# Side-chain swaps in a minibinder against a glyoxalase superfamily protein

The target was a Bacteroidota protein of the glyoxalase/bleomycin resistance protein/dioxygenase superfamily.

Target sequence: MEKTFIDPMFAGFYQIGFVTSDMDRSISFFEKTMGVPKFLKLEKPEIRNQTLYGESLDIDVNLAFGQMGNTNIEIIEPIRGHSTYDEFLKKYEWMGIHHMAVKVFDYDATMKRLTDQGLKIAQAGEVGDSTKFTYLDTVKEYGHYLEVLYFDLGYEKIFDQIKRGDF

Starting binder sequence: SIVERFARMSTREDMERFLEEFKGMSEADQREAAHLLVMDGVRLLPNLPDDLLRELKRRVIEIMR

A model of the two together, with the target as the first chain:
Amino acid sequence: MEKTFIDPMFAGFYQIGFVTSDMDRSISFFEKTMGVPKFLKLEKPEIRNQTLYGESLDIDVNLAFGQMGNTNIEIIEPIRGHSTYDEFLKKYEWMGIHHMAVKVFDYDATMKRLTDQGLKIAQAGEVGDSTKFTYLDTVKEYGHYLEVLYFDLGYEKIFDQIKRGDF
Amino acid sequence: SIVERFARMSTREDMERFLEEFKGMSEADQREAAHLLVMDGVRLLPNLPDDLLRELKRRVIEIMR
């Protein structure tokens, strides 16, 4: 009997990611319009092993994370270098959707399944101990990237704090 | 309920008992439990030590493969 494959959508939708030219404006907009009470801001966090279409990527971004109901909101402000972030920002006057993220608990199996089906990796990287993300090249299909997001336990705790507003 | 079982889970014995039950669940129930564990495990399992929570996640993956 063939073993059941691991369903990459097993964990479900987790986050909407935005790119912005003005982080403070974006945060204010979400606070005013969507009732997101506050954002955890990260200035130029270290992102390791970043790639853009398989080639090494060296960029700086500012990030902010907030919680809108059951949906995590990520805001990305490109600062230096070229990636999917600054490319996608060119589509917008000042802010717009960059990705939708699904959170998974078996990153390697999920990535193998998706790439075996022919999906290409646009951008990927690592943060913290073993938190990993990949933007799949899905702009033709979805209008934006699909992100596969895996959290190590440290990031699970940080994002639980974000969900509860405990920061 | 799954949420109630998660909330009470605090020891390795509790975890092993849950894993045995999990093996006998329908595919739909297994998916629901695993979904809760992945999406909200830190909040739903506040009494389970970090090392056991990591192990529980690994064991759930292995059972579902």

Every structure and binding effect described here was computed rather than measured.

1. The first step swapped binder Asp50 to Glu and Met64 to Gln. Both lay in helix 4, where Asp50 rested on target Leu153 and formed a salt bridge with Lys157, and Met64 touched target Phe10. The swaps yielded a much looser predicted binder, and the starting design remained the parent sequence. No reliable binding mode emerged. The longer acid may have fitted poorly, or the polar amide may have weakened a nonpolar contact.

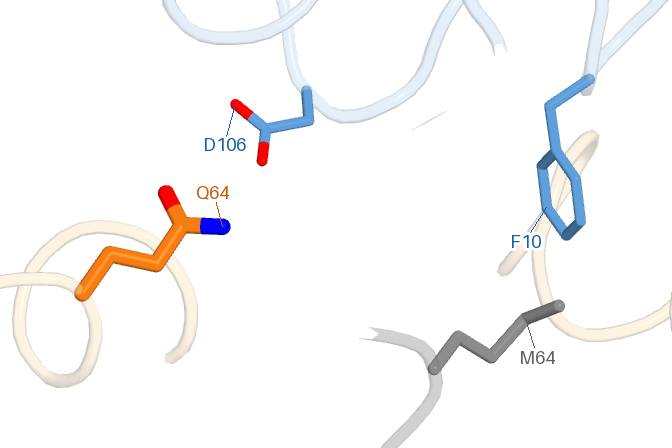
Met64 to Gln, laid onto the earlier design's pose near target Phe10 and Asp106, with the old side chain gray, the new one orange and target residues blue. Only one of the repeated predictions is pictured each time, with dashes for its possible hydrogen bonds; the discussion ignores those that don't recur across predictions.

2. Consider binder Met39 to Ser with Ile61 to Ala. Met39, in helix 3, lay against target strand residues Ala11, Tyr14 and Lys103, while Ile61, in helix 4, met target Phe105. The pair tended to worsen predicted binding and was dropped. The complex could not be placed with confidence. Both swaps removed nonpolar bulk, and serine was probably too short to span methionine's three partners.

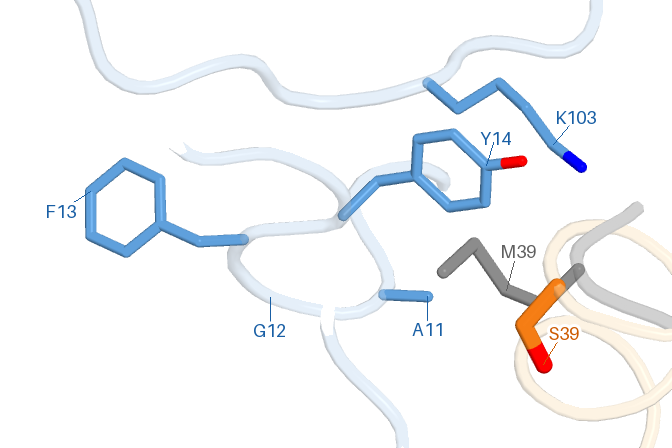
Met39 to Ser beside target Ala11, Tyr14 and Lys103.

3. Binder Gln30 went to Met and Arg31 to Ile, both in helix 3. Gln30 had no lasting partner, whereas Arg31 formed a salt bridge with target Asp7 and leaned on Phe10. Per the model, the swaps probably did not alter affinity, and the parent sequence stood. Met30 found no steady contact, and Ile31 only grazed target Ile6, suggesting that the salt bridge was dispensable.

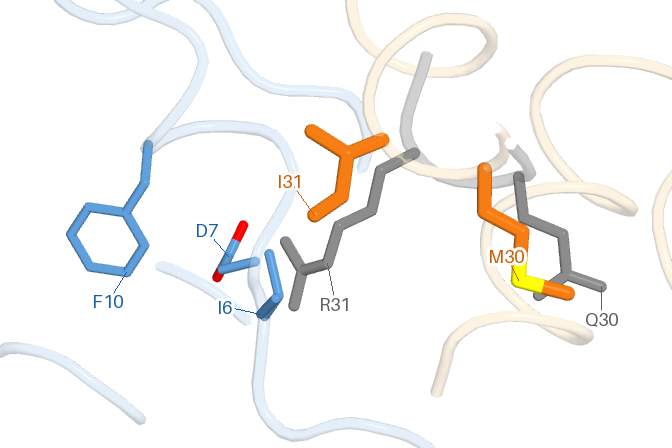
Arg31 to Ile and Gln30 to Met near target Ile6, Asp7 and Phe10.

4. At the binder's C-terminus, Met64 went to Phe and Arg65 to Tyr. Met64 had touched target Phe10, and Arg65 had formed a salt bridge with target Asp106. The pair was likely a setback and was not kept. Its placement was uncertain, but tyrosine could not have preserved the charge pairing, which offered one explanation.

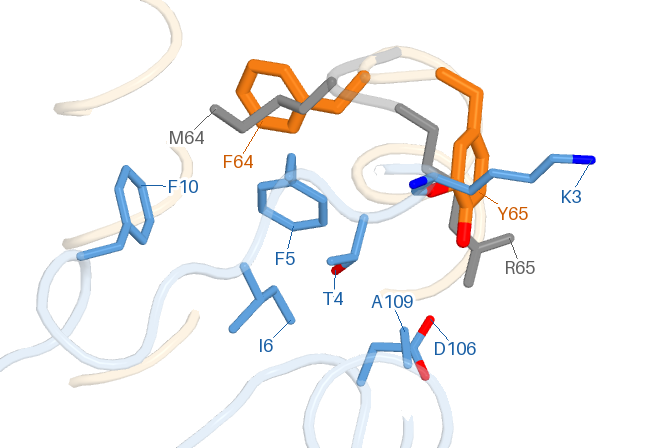
Arg65 to Tyr and Met64 to Phe near target Phe10, Asp106 and Ala109.

5. Binder Arg54 went to Lys and Ile61 to Val, at helix 4 positions touching target Leu153 and Phe105, respectively. These swaps yielded a predicted binder equivalent to the parent sequence, which was retained. Both contacts survived. Lysine still offered a long, positively charged side chain, and valine was only one carbon smaller than isoleucine, so the chemistry probably changed too little to matter.

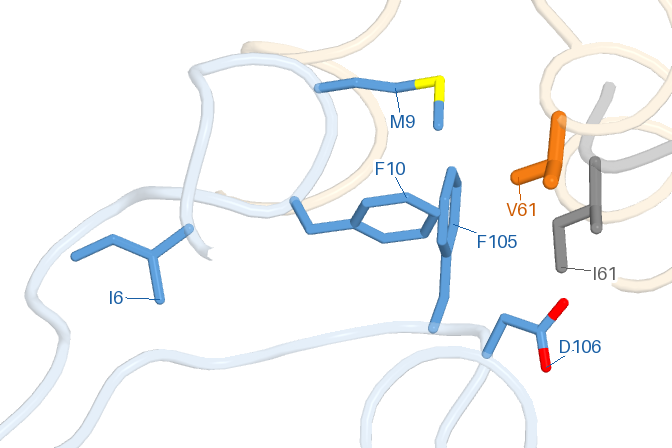
Ile61 to Val near target Phe105 and Asp106.

6. Consider binder Asp50 to Ser with Arg54 to Lys. Both old residues touched target Leu153, and Asp50 also paired with Lys157. The combination tended to worsen predicted binding and was set aside. No dependable pose was found. Because Lys54 had been tolerated in step 5, suspicion fell on Ser50, which lacked the charge needed for the salt bridge.

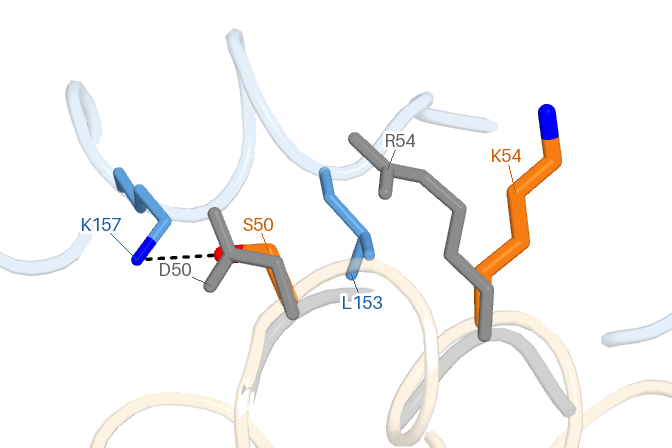
Asp50 to Ser and Arg54 to Lys beside target Leu153 and Lys157.

7. Binder Arg31 went to Lys and Met64 to Phe. Both had touched target Phe10, and Arg31 had also paired with Asp7. Per the model, affinity probably stayed about the same, so the parent sequence was unchanged. Lys31 now lay against target Phe5, and Phe64 against Phe5 and Ile6. This end of the interface seemed adaptable, and the tolerance of Phe64 pointed toward Tyr65 as the trouble in step 4.

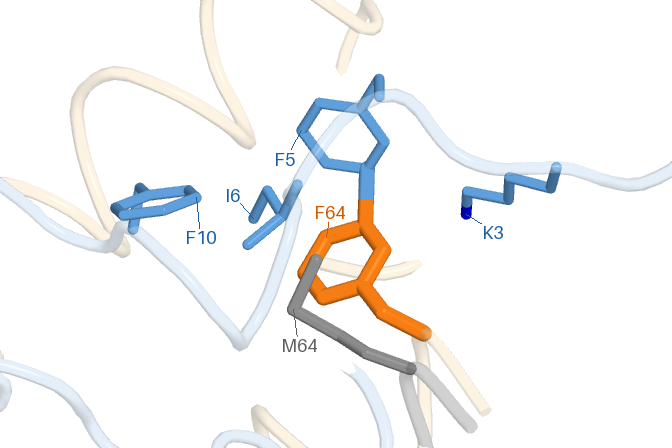
Met64 to Phe near target Phe5, Ile6 and Phe10.

8. In helix 3, binder Ala34 went to Glu and Met39 to Val. Ala34 had just brushed target Phe10, while Met39 had covered target Ala11, Tyr14 and Lys103. The pair was likely a major setback and was discarded. The model settled on no clear arrangement. Glutamate may have crowded a charge against a nonpolar surface, and valine, like serine earlier, lacked methionine's reach.

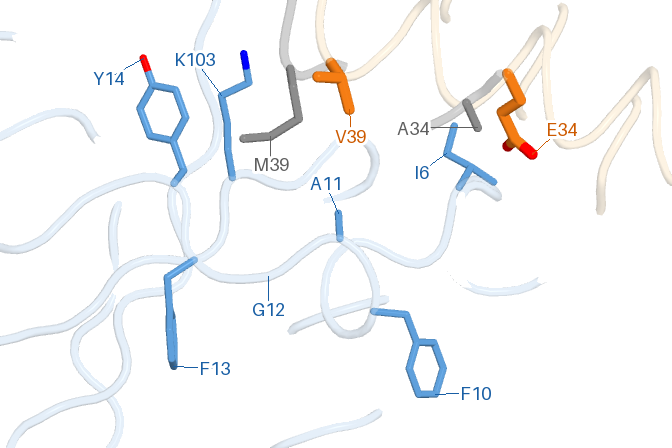
Met39 to Val and Ala34 to Glu near target Phe10, Ala11, Tyr14 and Lys103.

9. Binder Asp50 went to Glu and Leu53 to Gly. Asp50 had engaged target Leu153 and Lys157, and Leu53 had made glancing contact with Leu153. The swaps yielded a far looser predicted binder and were rejected. The binding mode was again unresolved. Glycine may have destabilized helix 4, although Glu50 had now appeared in two large losses, suggesting that the acid's length mattered along with its charge.

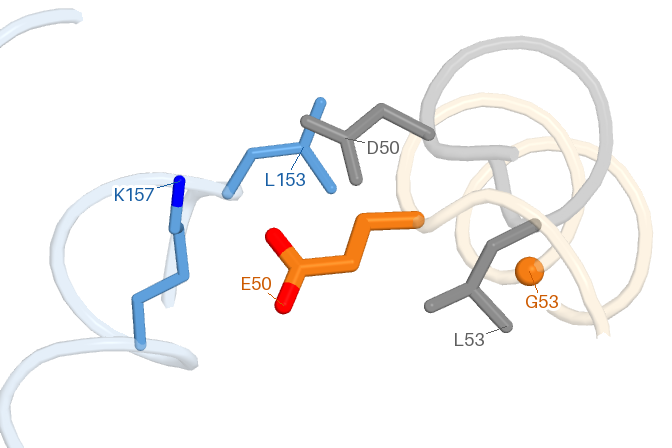
Asp50 to Glu and Leu53 to Gly beside target Leu153 and Lys157.

10. Consider binder Asp50 to Met with Ile61 to Leu. The aspartate had touched target Leu153 and paired with Lys157, and the isoleucine had met target Phe105. Together the swaps tended to worsen predicted binding, leaving the parent sequence in place. No trustworthy pose resulted. Loss of the salt bridge was a plausible cause, though leucine's different branching could have contributed.

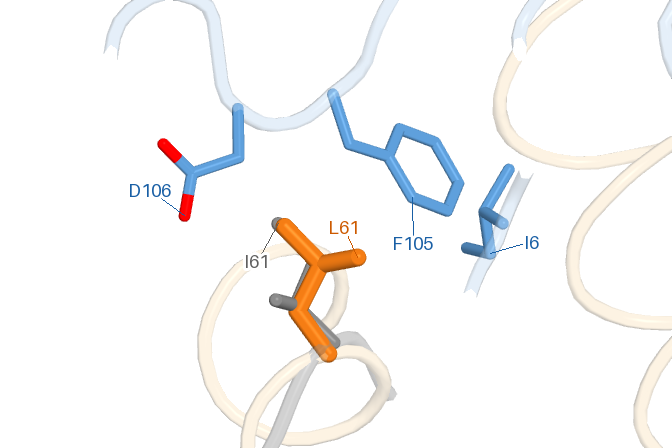
Ile61 to Leu near target Phe105 and Asp106.

11. Binder Leu53 went to Tyr and Ile61 to Ala. Leu53 had scarcely reached target Leu153, and Ile61 had rested on target Phe105. Per the model, the pair probably boosted affinity, and this design became the parent sequence. Tyr53 lay against target Leu153 and Glu156 and hydrogen-bonded to the latter, while Ala61 still touched Phe105. Elsewhere, binder Lys57 reached Phe105, and Met39 gained a backbone hydrogen bond to target Lys163. A ring tipped with a hydroxyl plausibly suited this partly nonpolar, partly charged helix, although neither swap was tested alone. The tolerance of Ala61 also implicated Ser39 in step 2.

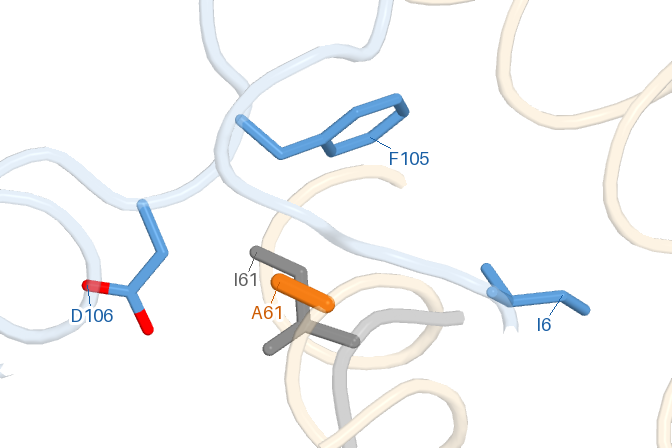
Ile61 to Ala near target Phe105 and Asp106.

12. Binder Gln30 went to Arg and Val42 to Pro. Gln30 had grazed target Ile6, while Val42, in a loop, had nestled against target Glu156, Lys157 and Asp160. The pair was likely a setback and was not carried forward. Arg30 found no steady partner, and Pro42 lost Lys157. Binder Met64 gained contact with target Met9, but Met39 lost its hydrogen bond to Lys163. Proline's rigid ring may have reshaped the loop.

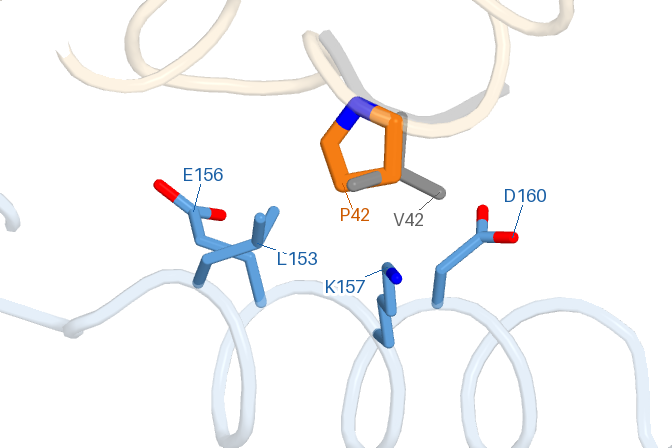
Val42 to Pro beside target Glu156, Lys157 and Asp160.

13. Binder Ala34 went to Glu and loop residue Arg43 to Leu. In the parent sequence, Ala34 sat against target Phe105, and Arg43 lightly touched target Asp160. The swaps yielded a much looser predicted binder and were dropped. No convincing pose remained. Glu34 had now featured in two large losses, consistent with a need for a small, uncharged residue, though removing a positive charge near Asp160 may also have hurt.

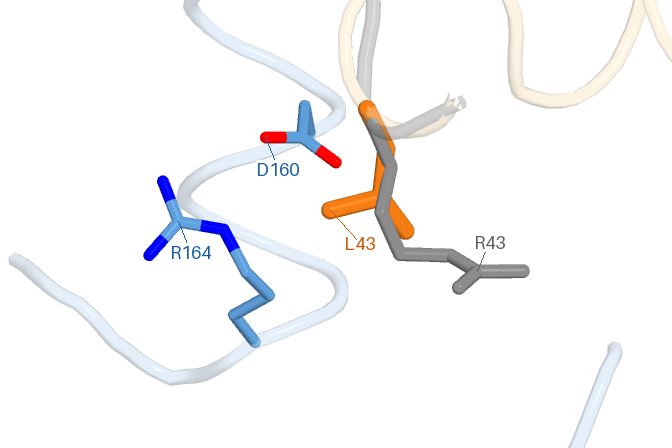
Arg43 to Leu, laid onto the earlier design's pose near target Asp160 and Arg164.

14. Consider binder Asp50 to Met with Arg54 to Glu. Both old side chains rested on target Leu153, and Asp50 also paired with Lys157. The combination tended to worsen predicted binding sharply and was discarded. The model could not dock it reliably. Besides giving up the salt bridge, the swaps put a negative charge near target Asp152 and Glu156, which may have repelled it.

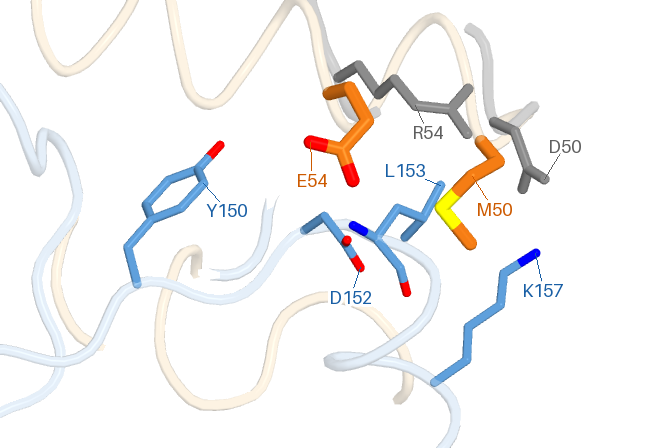
Asp50 to Met and Arg54 to Glu, laid onto the earlier design's pose near target Asp152, Leu153 and Lys157.

15. Binder Val38 went to Ala and Val42 to Met. Val38, in helix 3, had touched target Lys103, Val104 and Phe105 and made a backbone hydrogen bond to Lys103. Val42 had touched target Glu156, Lys157 and Asp160. Per the model, the swaps probably lowered affinity, and they were not kept. Met42 retained all three partners, while Ala38 kept only the hydrogen bond and the Phe105 contact. Alanine may have covered too little of this surface, or methionine may have fitted the loop less well.

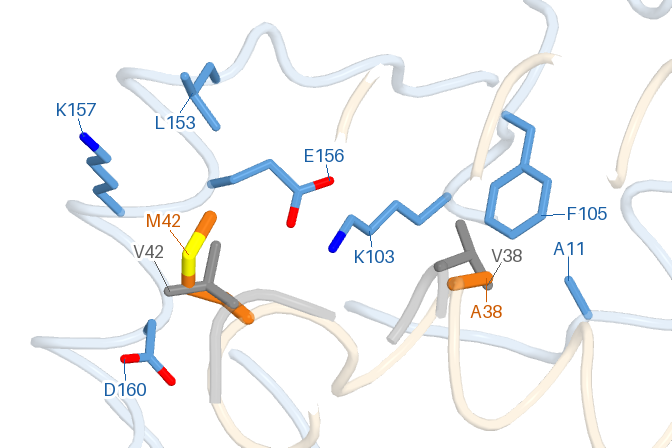
Val42 to Met and Val38 to Ala near target Lys103, Phe105, Glu156, Lys157 and Asp160.

16. Binder Val38 went to Phe and Lys57 to Arg. Val38 had engaged target residues Lys103 through Phe105, while Lys57, in helix 4, had touched target Phe105 and paired with Glu156. The pair was likely a large improvement and became the parent sequence. The binder shifted, and Arg57 kept the salt bridge, lay against Glu156 and added hydrogen bonds to target Tyr150 and the backbone of Phe151. Phe38 had the same partners as Ala38 in step 15, so any benefit probably came from its broader surface against Phe105. Binder Met39 gained contacts with target Ala11 and Lys103, and Met64 reached Phe105 as Leu37 left it. Arginine's several hydrogen-bond donors plausibly helped, but the two swaps could not be credited separately.

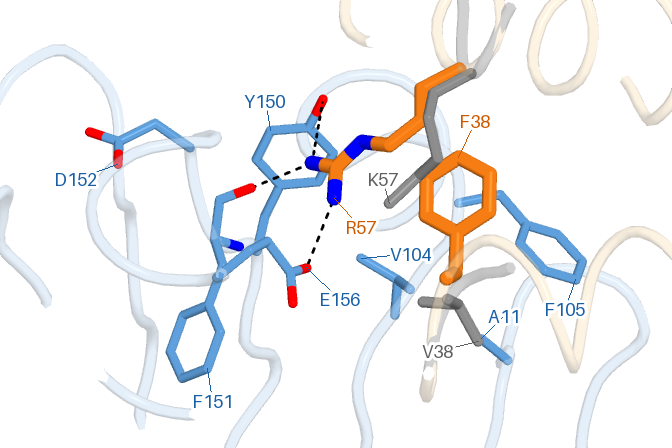
Val38 to Phe and Lys57 to Arg near target Phe105, Tyr150, Phe151 and Glu156.

17. Binder Arg57 went to Gln and Ala61 to Ile. Arg57 had linked target Tyr150, Phe151 and Glu156, and Ala61 had touched target Phe105. The swaps yielded a far looser predicted binder, so the parent sequence stood. In a shifted pose, both new residues touched Phe105, and Gln57 kept only a hydrogen bond to Glu156 from the old network. Binder Tyr53 and Arg54 picked up polar contacts with Glu156, and Arg54 with Tyr150, but helix 3 lost contacts with target Ala11, Gly12 and Phe105. Neutral glutamine probably could not replace arginine, and the bulkier Ile61 may also have displaced the binder.

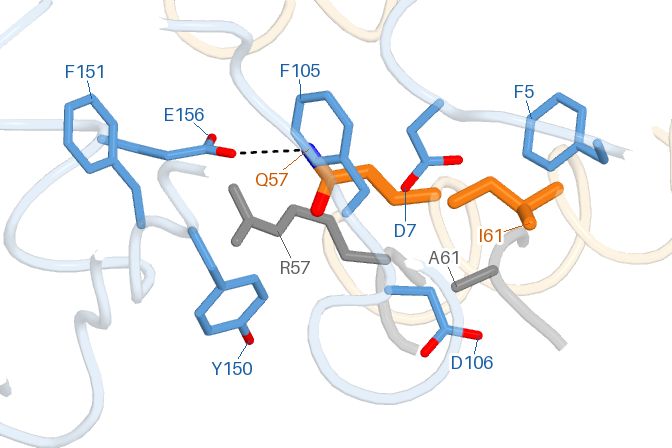
Arg57 to Gln and Ala61 to Ile near target Phe105, Tyr150, Phe151 and Glu156.

The best design came from step 16. It carried Val38 to Phe, Leu53 to Tyr, Lys57 to Arg and Ile61 to Ala, and was predicted to bind far better than the start, with a confidently modelled interface.

Final binder sequence: SIVERFARMSTREDMERFLEEFKGMSEADQREAAHLLFMDGVRLLPNLPDDLYRELRRRVAEIMR

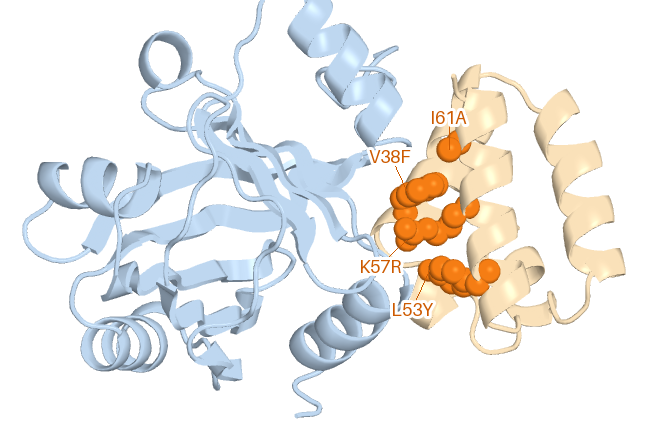
The whole final complex, with the target pale blue, the binder pale orange and side chains that differ from the start shown as orange spheres.

The predictions favored a binder that gripped two patches, although paired swaps left each residue's share uncertain. On the first, target Phe105 was best surrounded by nonpolar side chains: an aromatic ring at binder position 38, small residues at 34 and 61, and methionine at 64. Nearby, the long, flexible Met39 reached target Ala11, Gly12, Tyr14 and Lys103.

On the second, the target helix bearing Leu153, Glu156 and Lys157 called for a mixture of packing and matched charges. The favored binder residues were Asp50 opposite Lys157, Tyr53 and a long basic residue at 54 over Leu153, and Val42 against the helix. Arg57 tied Glu156 to Tyr150 and the Phe151 backbone. At the edge, binder Arg65 paired with target Asp106, while positions 30 and 31 appeared more forgiving.

The predictions argued against replacing binder Asp50, even with glutamate, shortening Met39, or giving up the arginines at 57 and 65. Designs with glutamate at 34 or 54, glycine at 53, alanine at 38, leucine at 43, or proline or methionine at 42 also fared worse.